User: The target is ubiquitin from Metallosphaera: MVKVVLRGPLVSIFSGNEFSVKGDNLISILSKIDKRGIIVSDGRIKPGYLILVNGMDFRLLKKEVLEDSDTVDIIPINHGG

The starting nanobody, numbered sequentially, is: EVQLVESGGGLVQPGGSLRLSCTASGMIGGVLYMGWYRQAPGNQRELAATILSNGYAVYADSVKGRFTISRDKNTVYLQMNSLKPEDTAVYYCHLLLRVDDDDDDFYWGQGTQVTVSS

In silico complex, binder last:
Amino acid sequence: MVKVVLRGPLVSIFSGNEFSVKGDNLISILSKIDKRGIIVSDGRIKPGYLILVNGMDFRLLKKEVLEDSDTVDIIPINHGG
Amino acid sequence: EVQLVESGGGLVQPGGSLRLSCTASGMIGGVLYMGWYRQAPGNQRELAATILSNGYAVYADSVKGRFTISRDKNTVYLQMNSLKPEDTAVYYCHLLLRVDDDDDDFYWGQGTQVTVSS
Repeated sequence: MVKVVLRGPLVSIFSGNEFSVKGDNLISILSKIDKRGIIVSDGRIKPGYLILVNGMDFRLLKKEVLEDSDTVDIIPINHGG
Repeated sequence: EVQLVESGGGLVQPGGSLRLSCTASGMIGGVLYMGWYRQAPGNQRELAATILSNGYAVYADSVKGRFTISRDKNTVYLQMNSLKPEDTAVYYCHLLLRVDDDDDDFYWGQGTQVTVSS
């Protein structure tokens, strides 16, 4: 089970701040929580989120497979102009 | 071109304090977040602290309560208190820049060594 921790306004939007989710693919794991497509749409993470896997931005990951010990943090960001 | 100029760092005894600073220039897009990653020998680079464009600060659990990040325009500061030997690492200033609607780029400083040792 991968632990998914929601932060900021996402806590209010979802019915909790922490979820344990089966899977080893980031998009698949997030899609199991995000039924309304607030975070993920069309197999992609929508813009405006900081998503950390064990403290590293998902854009920087060298491996694409998550493990049961992994923690995913999701924090929404405002995009400045 | 984007440039990140880091300062601070050095050798300190356990329980000591250091303050890092990083100034960004040359951006042509919107800054999404800015802060520090750190990398100890033999380990992966990990986020230590960052501040989001909306002012929200994010800390690694291992530094929460001891480190404080702040931002003044294009300069961020990391106040590191109660330093421990496990905080020994190269601290890299980082910047995530929104370049266009679908593209974000990471930028890195040269790194600043922090060594906590007696």

Reply: All structures and binding effects here are computational predictions, not experimental measurements.

User: What happens if the nanobody takes R to Q at position 98 and F to E at position 106?

Reply: This candidate is predicted to diminish binding. In CDR3, R98 hydrogen-bonds to target H79, and F106 rests against target D57, R59 and L60. The candidate has no reliable pose. Placing glutamate near the acidic D57 may be unfavorable, but neither replacement is isolated.

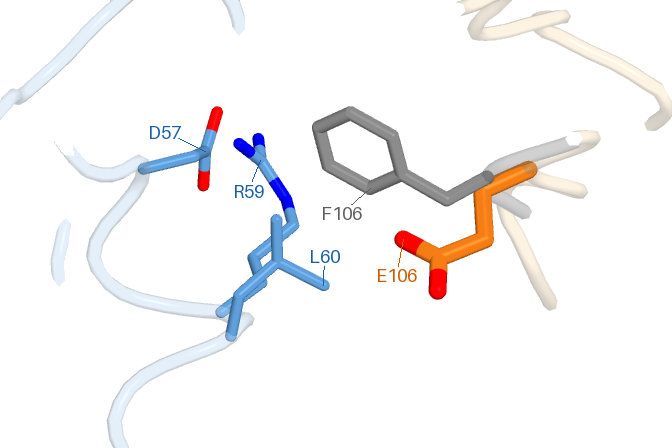
F to E at position 106, overlaid on the earlier pose near target D57, R59 and L60, with the old side chain gray, the new orange and target residues blue. Throughout, dashed lines are the polar contacts of just the one model drawn; the discussion ignores those that don't recur across predictions.

User: What about Y to K at position 33 and N to R at position 54?

Reply: The pair is predicted to diminish binding. Y33 in CDR1 lies against target L50 and hydrogen-bonds to D57, while the binder's N54 in CDR2 contacts target N78. No dependable pose emerges. Lysine could in principle pair with D57, but it lacks tyrosine's flat packing surface.

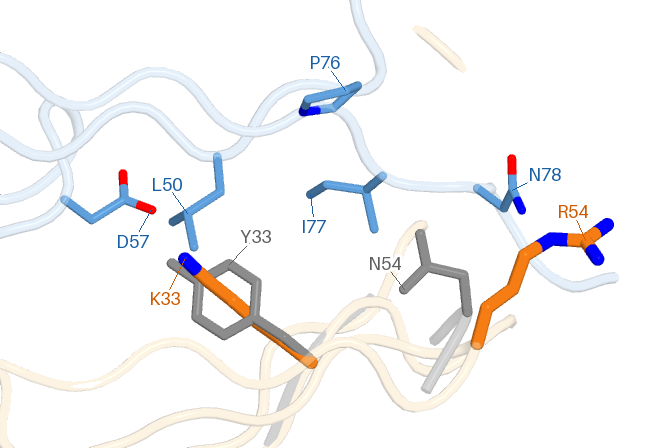
Y to K at position 33 and N to R at position 54, overlaid near target L50, D57 and N78.

User: And V to Y at position 58 with R to E at position 98?

Reply: These are predicted to boost binding, and the candidate becomes the template for further replacements. V58 in CDR2 only grazes target L50 and L52, whereas Y58 packs against that L52. The larger ring plausibly fills space over a hydrophobic strand, though its share is uncertain. The hydrogen bonds from binder 98 to target H79 and binder S53 to the N78 backbone both disappear.

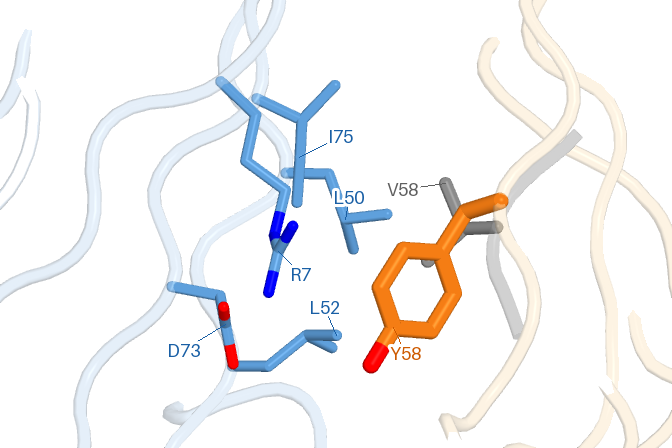
V to Y at position 58, near target L50, L52 and I75.

User: How about T to V at position 50, V to W at position 99 and D to W at position 101?

Reply: Together they are predicted to diminish binding sharply. In the template, binder T50 brushes target L50, V99 sits against target P47, and D101 has no stable partner. The candidate's placement is uncertain; the bulky tryptophans may disturb CDR3.

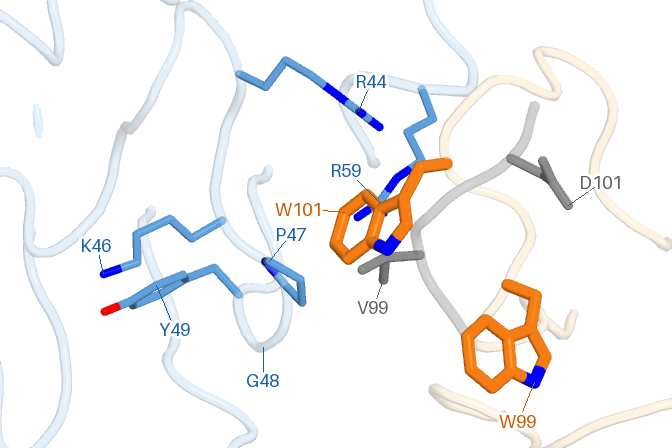
V to W at position 99 and D to W at position 101, near target K46, P47 and R59.

User: What do Y to V at position 33 and N to G at position 54 do?

Reply: They are predicted to diminish binding, leaving no trustworthy pose. Valine cannot reproduce Y33's hydrogen bond to target D57 and offers less surface to L50. Glycine removes the side chain of binder N54, a residue that hydrogen-bonds to the target's I77 backbone in the template. Either could matter.

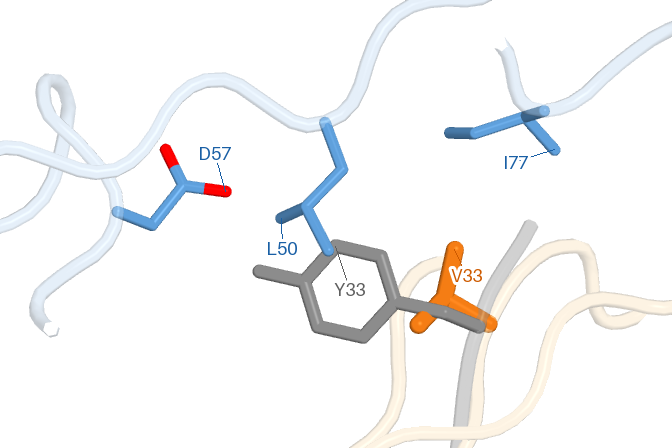
Y to V at position 33, overlaid near target L50, D57 and I77.

User: And L to A at position 32 with V to Q at position 99?

Reply: Predicted binding is essentially unchanged, so the template stays. A32 in CDR1 settles against target I77, which L32 only skims, and binder Y56 gains contact with target G8. Q99 gives up valine's packing on P47. The gains and loss may cancel.

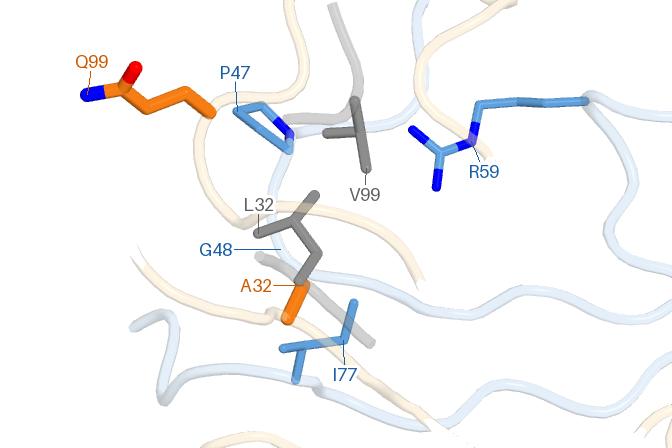
L to A at position 32 and V to Q at position 99, near target P47 and I77.

User: What about Y to N at position 33, S to R at position 53 and V to L at position 99?

Reply: This combination is predicted to diminish binding. R53 forms a hydrogen bond to target N78, which serine hardly reaches. However, N33 loses the bond to target D57 and most contact with L50, and L99 leaves P47. The losses appear to outweigh the new bond.

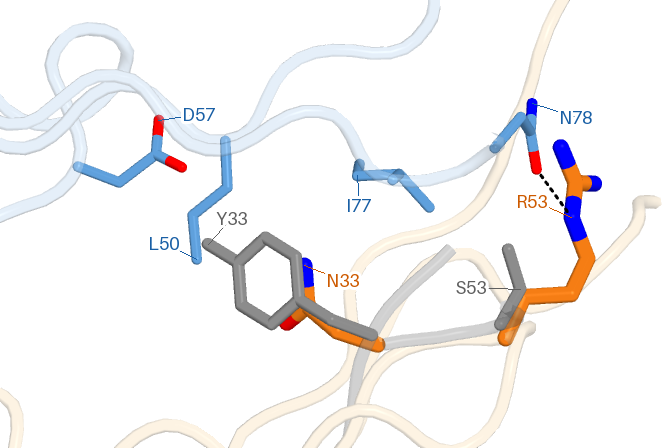
Y to N at position 33 and S to R at position 53, near target L50, D57 and N78.

User: Suppose Y to N at position 33 comes with S to K at position 53 and N to R at position 54?

Reply: That too is predicted to diminish binding. N33 again lacks tyrosine's contacts, and K53, like serine, only skims target I77 and N78. R54 trades a hydrogen bond to the I77 backbone for packing on N78, while binder F106 loses target R59. The recurring loss of Y33 is a likely contributor.

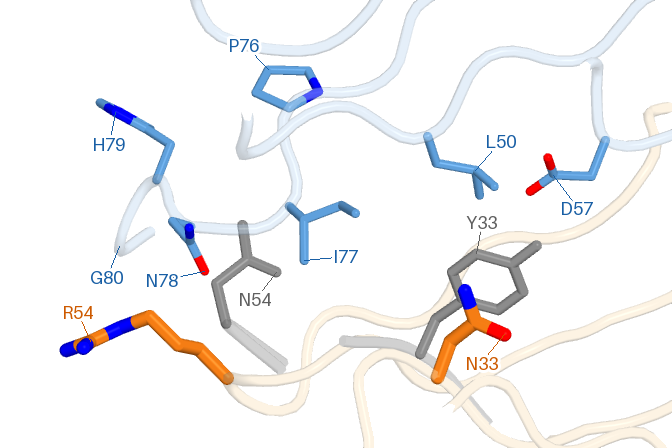
Y to N at position 33 and N to R at position 54, near target D57, I77 and N78.

User: What does F to N at position 106 do alone?

Reply: On this template, it is predicted to diminish binding. The ring covering target D57, R59 and L60 gives way to a small polar amide, and the pose becomes unreliable. This design seems to depend on that packing.

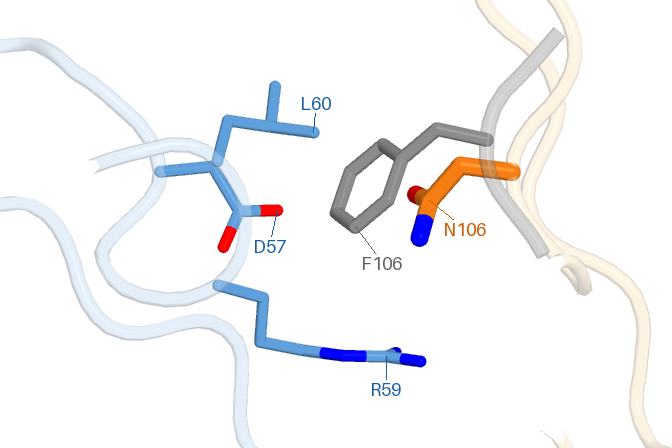
F to N at position 106, near target D57, R59 and L60.

User: And L to F at position 52?

Reply: Phenylalanine here is predicted to boost binding and enters the template. In CDR2, the leucine contacts target I75 and I77, while F52 spans L50 and I77. A broad ring probably suits this hydrophobic surface. Framework D61 also gains a salt bridge with target R7.

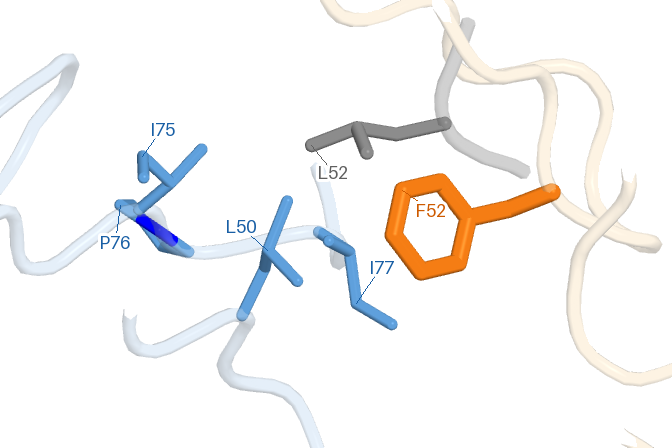
L to F at position 52, near target L50, I75 and I77.

User: What about Y to F at position 56 with F to N at position 106?

Reply: The pair is predicted to boost binding and is carried forward. F56 in CDR2 keeps tyrosine's packing on target I75 and I77 but leaves H79. N106 retains only target L60, which binder H94 now also contacts. Binder Y33 gains packing on D57, and K64 no longer sits near the like-charged target R7. Since N106 alone fares worse on an earlier template, its effect may depend on its surroundings.

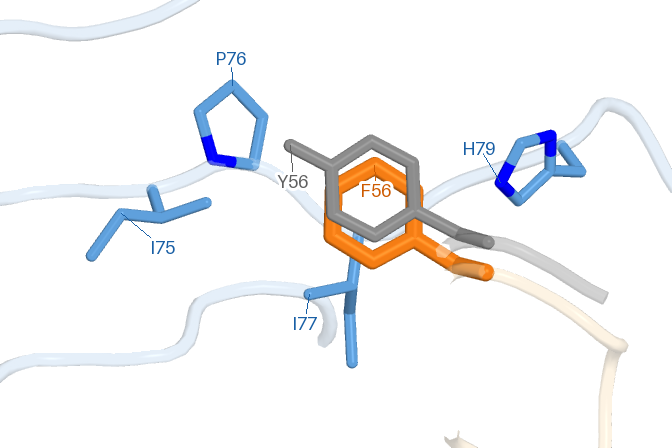
Y to F at position 56, near target I75, I77 and H79.

User: How does F to E at position 56 fare?

Reply: It is predicted to diminish binding greatly. E56 contacts and hydrogen-bonds to target H79 but abandons I75 and I77. Binder Y58 also loses target L50, although Y33 picks it up. A charged side chain is apparently a poor substitute for a ring over these isoleucines.

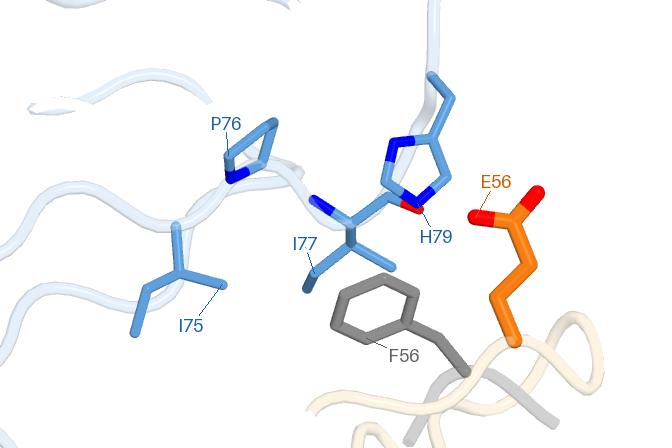
F to E at position 56, near target I75, I77 and H79.

User: And D to E at position 104?

Reply: Predicted binding stays about level, and the template is unchanged. The longer CDR3 side chain forms a salt bridge with target R59, which aspartate scarcely reaches, while binder Y33 loses its packing on D57. Exposed salt bridges often add little because water competes for the charges.

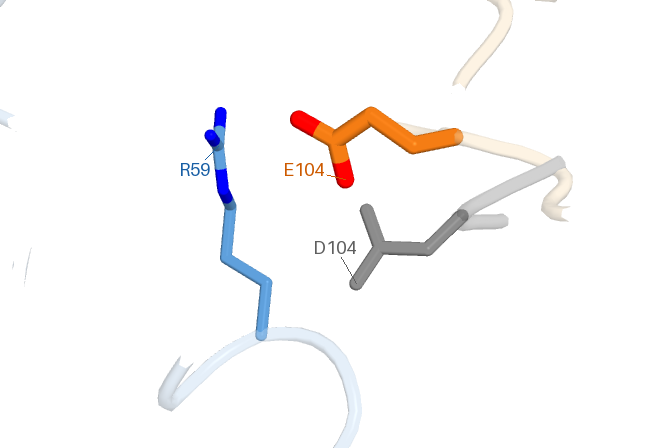
D to E at position 104, near target R59.

User: What about F to I at position 52 and H to T at position 94?

Reply: This candidate is predicted to diminish binding severely, and has no credible pose. Binder F52 covers target L50 and I77, and H94 meets target L60. Both replacements are smaller and branch near the backbone, so they may leave gaps.

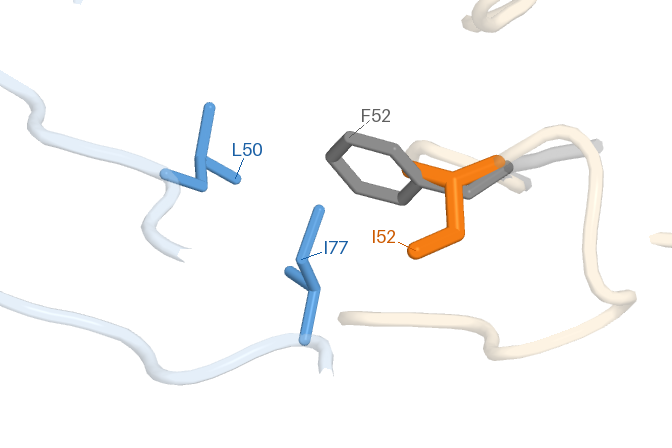
F to I at position 52, overlaid near target L50 and I77.

User: And M to F at position 34, L to M at position 96 and D to E at position 104?

Reply: These are predicted to boost binding, giving a new template. M96 in CDR3 packs against target L60, where leucine makes only glancing contact, perhaps because methionine is more flexible. Position 34 has no lasting target contact before or after, E104 has none here, and binder Y33 loses packing on D57. The contacts point to M96, but an internal effect of F34 is possible.

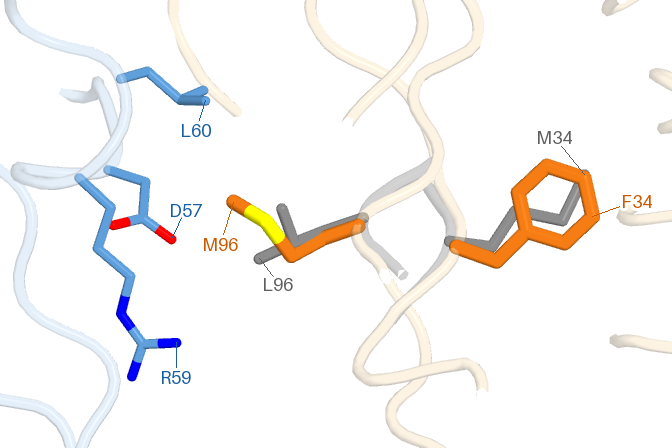
L to M at position 96 and M to F at position 34, with target D57, R59 and L60.

User: What follows from F to L at position 52, F to S at position 56 and Y to V at position 58?

Reply: Removing these rings is predicted to diminish binding. Binder L52 keeps only target I77, V58 keeps only I75, and S56 loses its hold. Binder Y37 also loses its hydrogen bond to the D57 backbone, and N106 leaves L60. New packing by binder L32 on I77 and Y33 on L50 apparently cannot compensate.

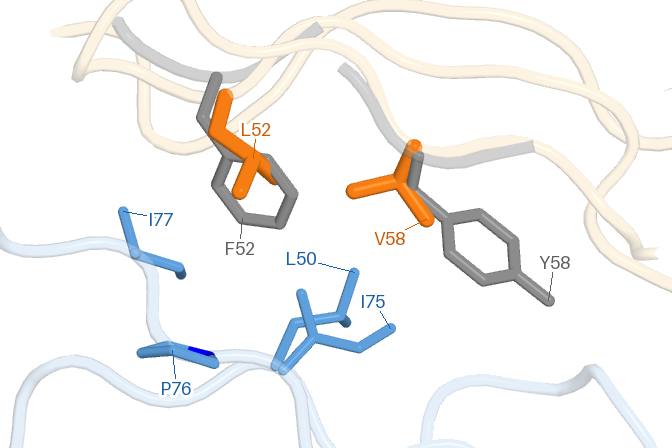
F to L at position 52 and Y to V at position 58, with the old binder overlaid on the new pose near target L50, I75 and I77.

User: What about Y to G at position 33, N to F at position 54 and G to L at position 55?

Reply: They are predicted to diminish binding steeply, with no reliable pose. Glycine cannot supply Y33's hydrogen bond to target D57. Binder N54 lies against target H79, while binder G55 has no steady partner; enlarging both may strain the CDR2 turn.

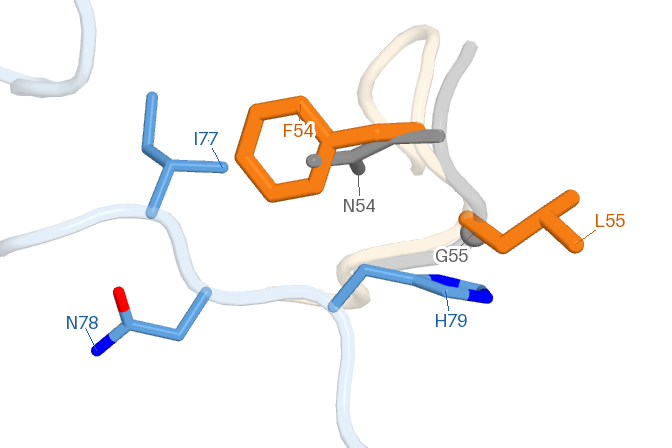
N to F at position 54 and G to L at position 55, overlaid near target I77, N78 and H79.

User: And Y to W at position 33 with F to Y at position 56?

Reply: Although both stay aromatic, they are predicted to diminish binding. W33 packs on target L50 and I77 but drops the hydrogen bond to D57. Y56 leaves I75 and I77 and merely brushes N78. Binder F52 gains I75, but Y58 loses L50 and N106 loses L60, suggesting a shifted fit.

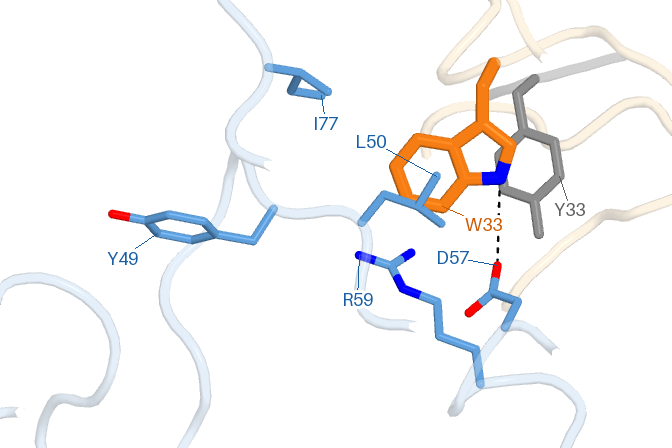
Y to W at position 33, near target L50, D57 and I77.

User: How about F to M at position 34, F to Y at position 56 and M to S at position 96?

Reply: This set is predicted to diminish binding substantially. S96 loses methionine's packing on target L60, and Y56 keeps I75 but swaps I77 for H79. Position 34 still has no steady target contact. Reduced hydrophobic coverage is a plausible cause.

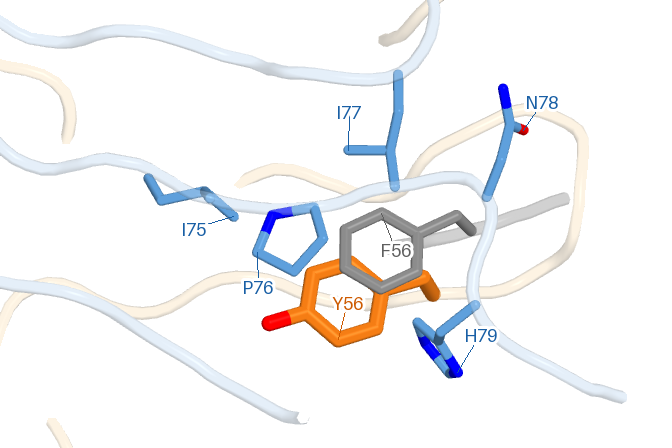
F to Y at position 56, near target I75, I77 and H79.

User: Which design is best overall?

Reply: The template that adds F34, M96 and E104 to the earlier F52, F56, Y58, E98 and N106. It has a confidently modelled interface and is predicted to bind far better than the start: EVQLVESGGGLVQPGGSLRLSCTASGMIGGVLYFGWYRQAPGNQRELAATIFSNGFAYYADSVKGRFTISRDKNTVYLQMNSLKPEDTAVYYCHLMLEVDDDDEDNYWGQGTQVTVSS

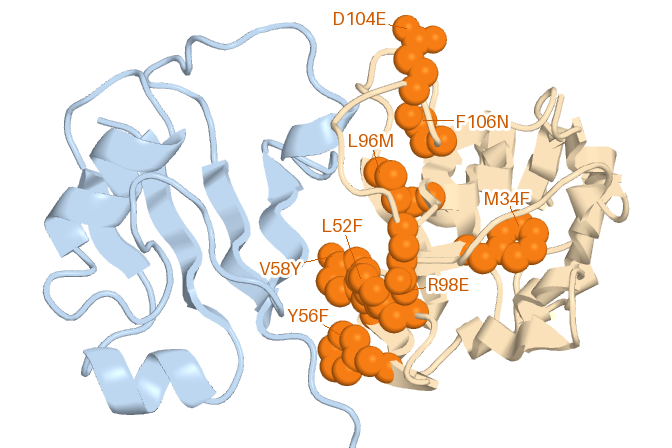
The final complex, with the target pale blue, the binder pale orange and side chains that differ from the start as orange spheres.

User: What does this target want from a binder?

Reply: The predictions favor aromatic binder residues F52, F56 and Y58 over the hydrophobic surface of target L50, L52, I75 and I77. They also favor covering target L60, here with M96, H94, N106 and W108. Binder Y33 hydrogen-bonds to target D57, and every candidate replacing it fares worse, though always alongside other changes. The framework contributes too: Y37 and L47 hydrogen-bond to the target backbone at D57 and G55, and D61 pairs with target R7.

The predictions argue against glutamate at binder position 56, shrinking the CDR2 rings or M96, and combining tryptophans at 99 and 101. New polar contacts with target R59, N78 or H79 bring no net gain where packing is lost.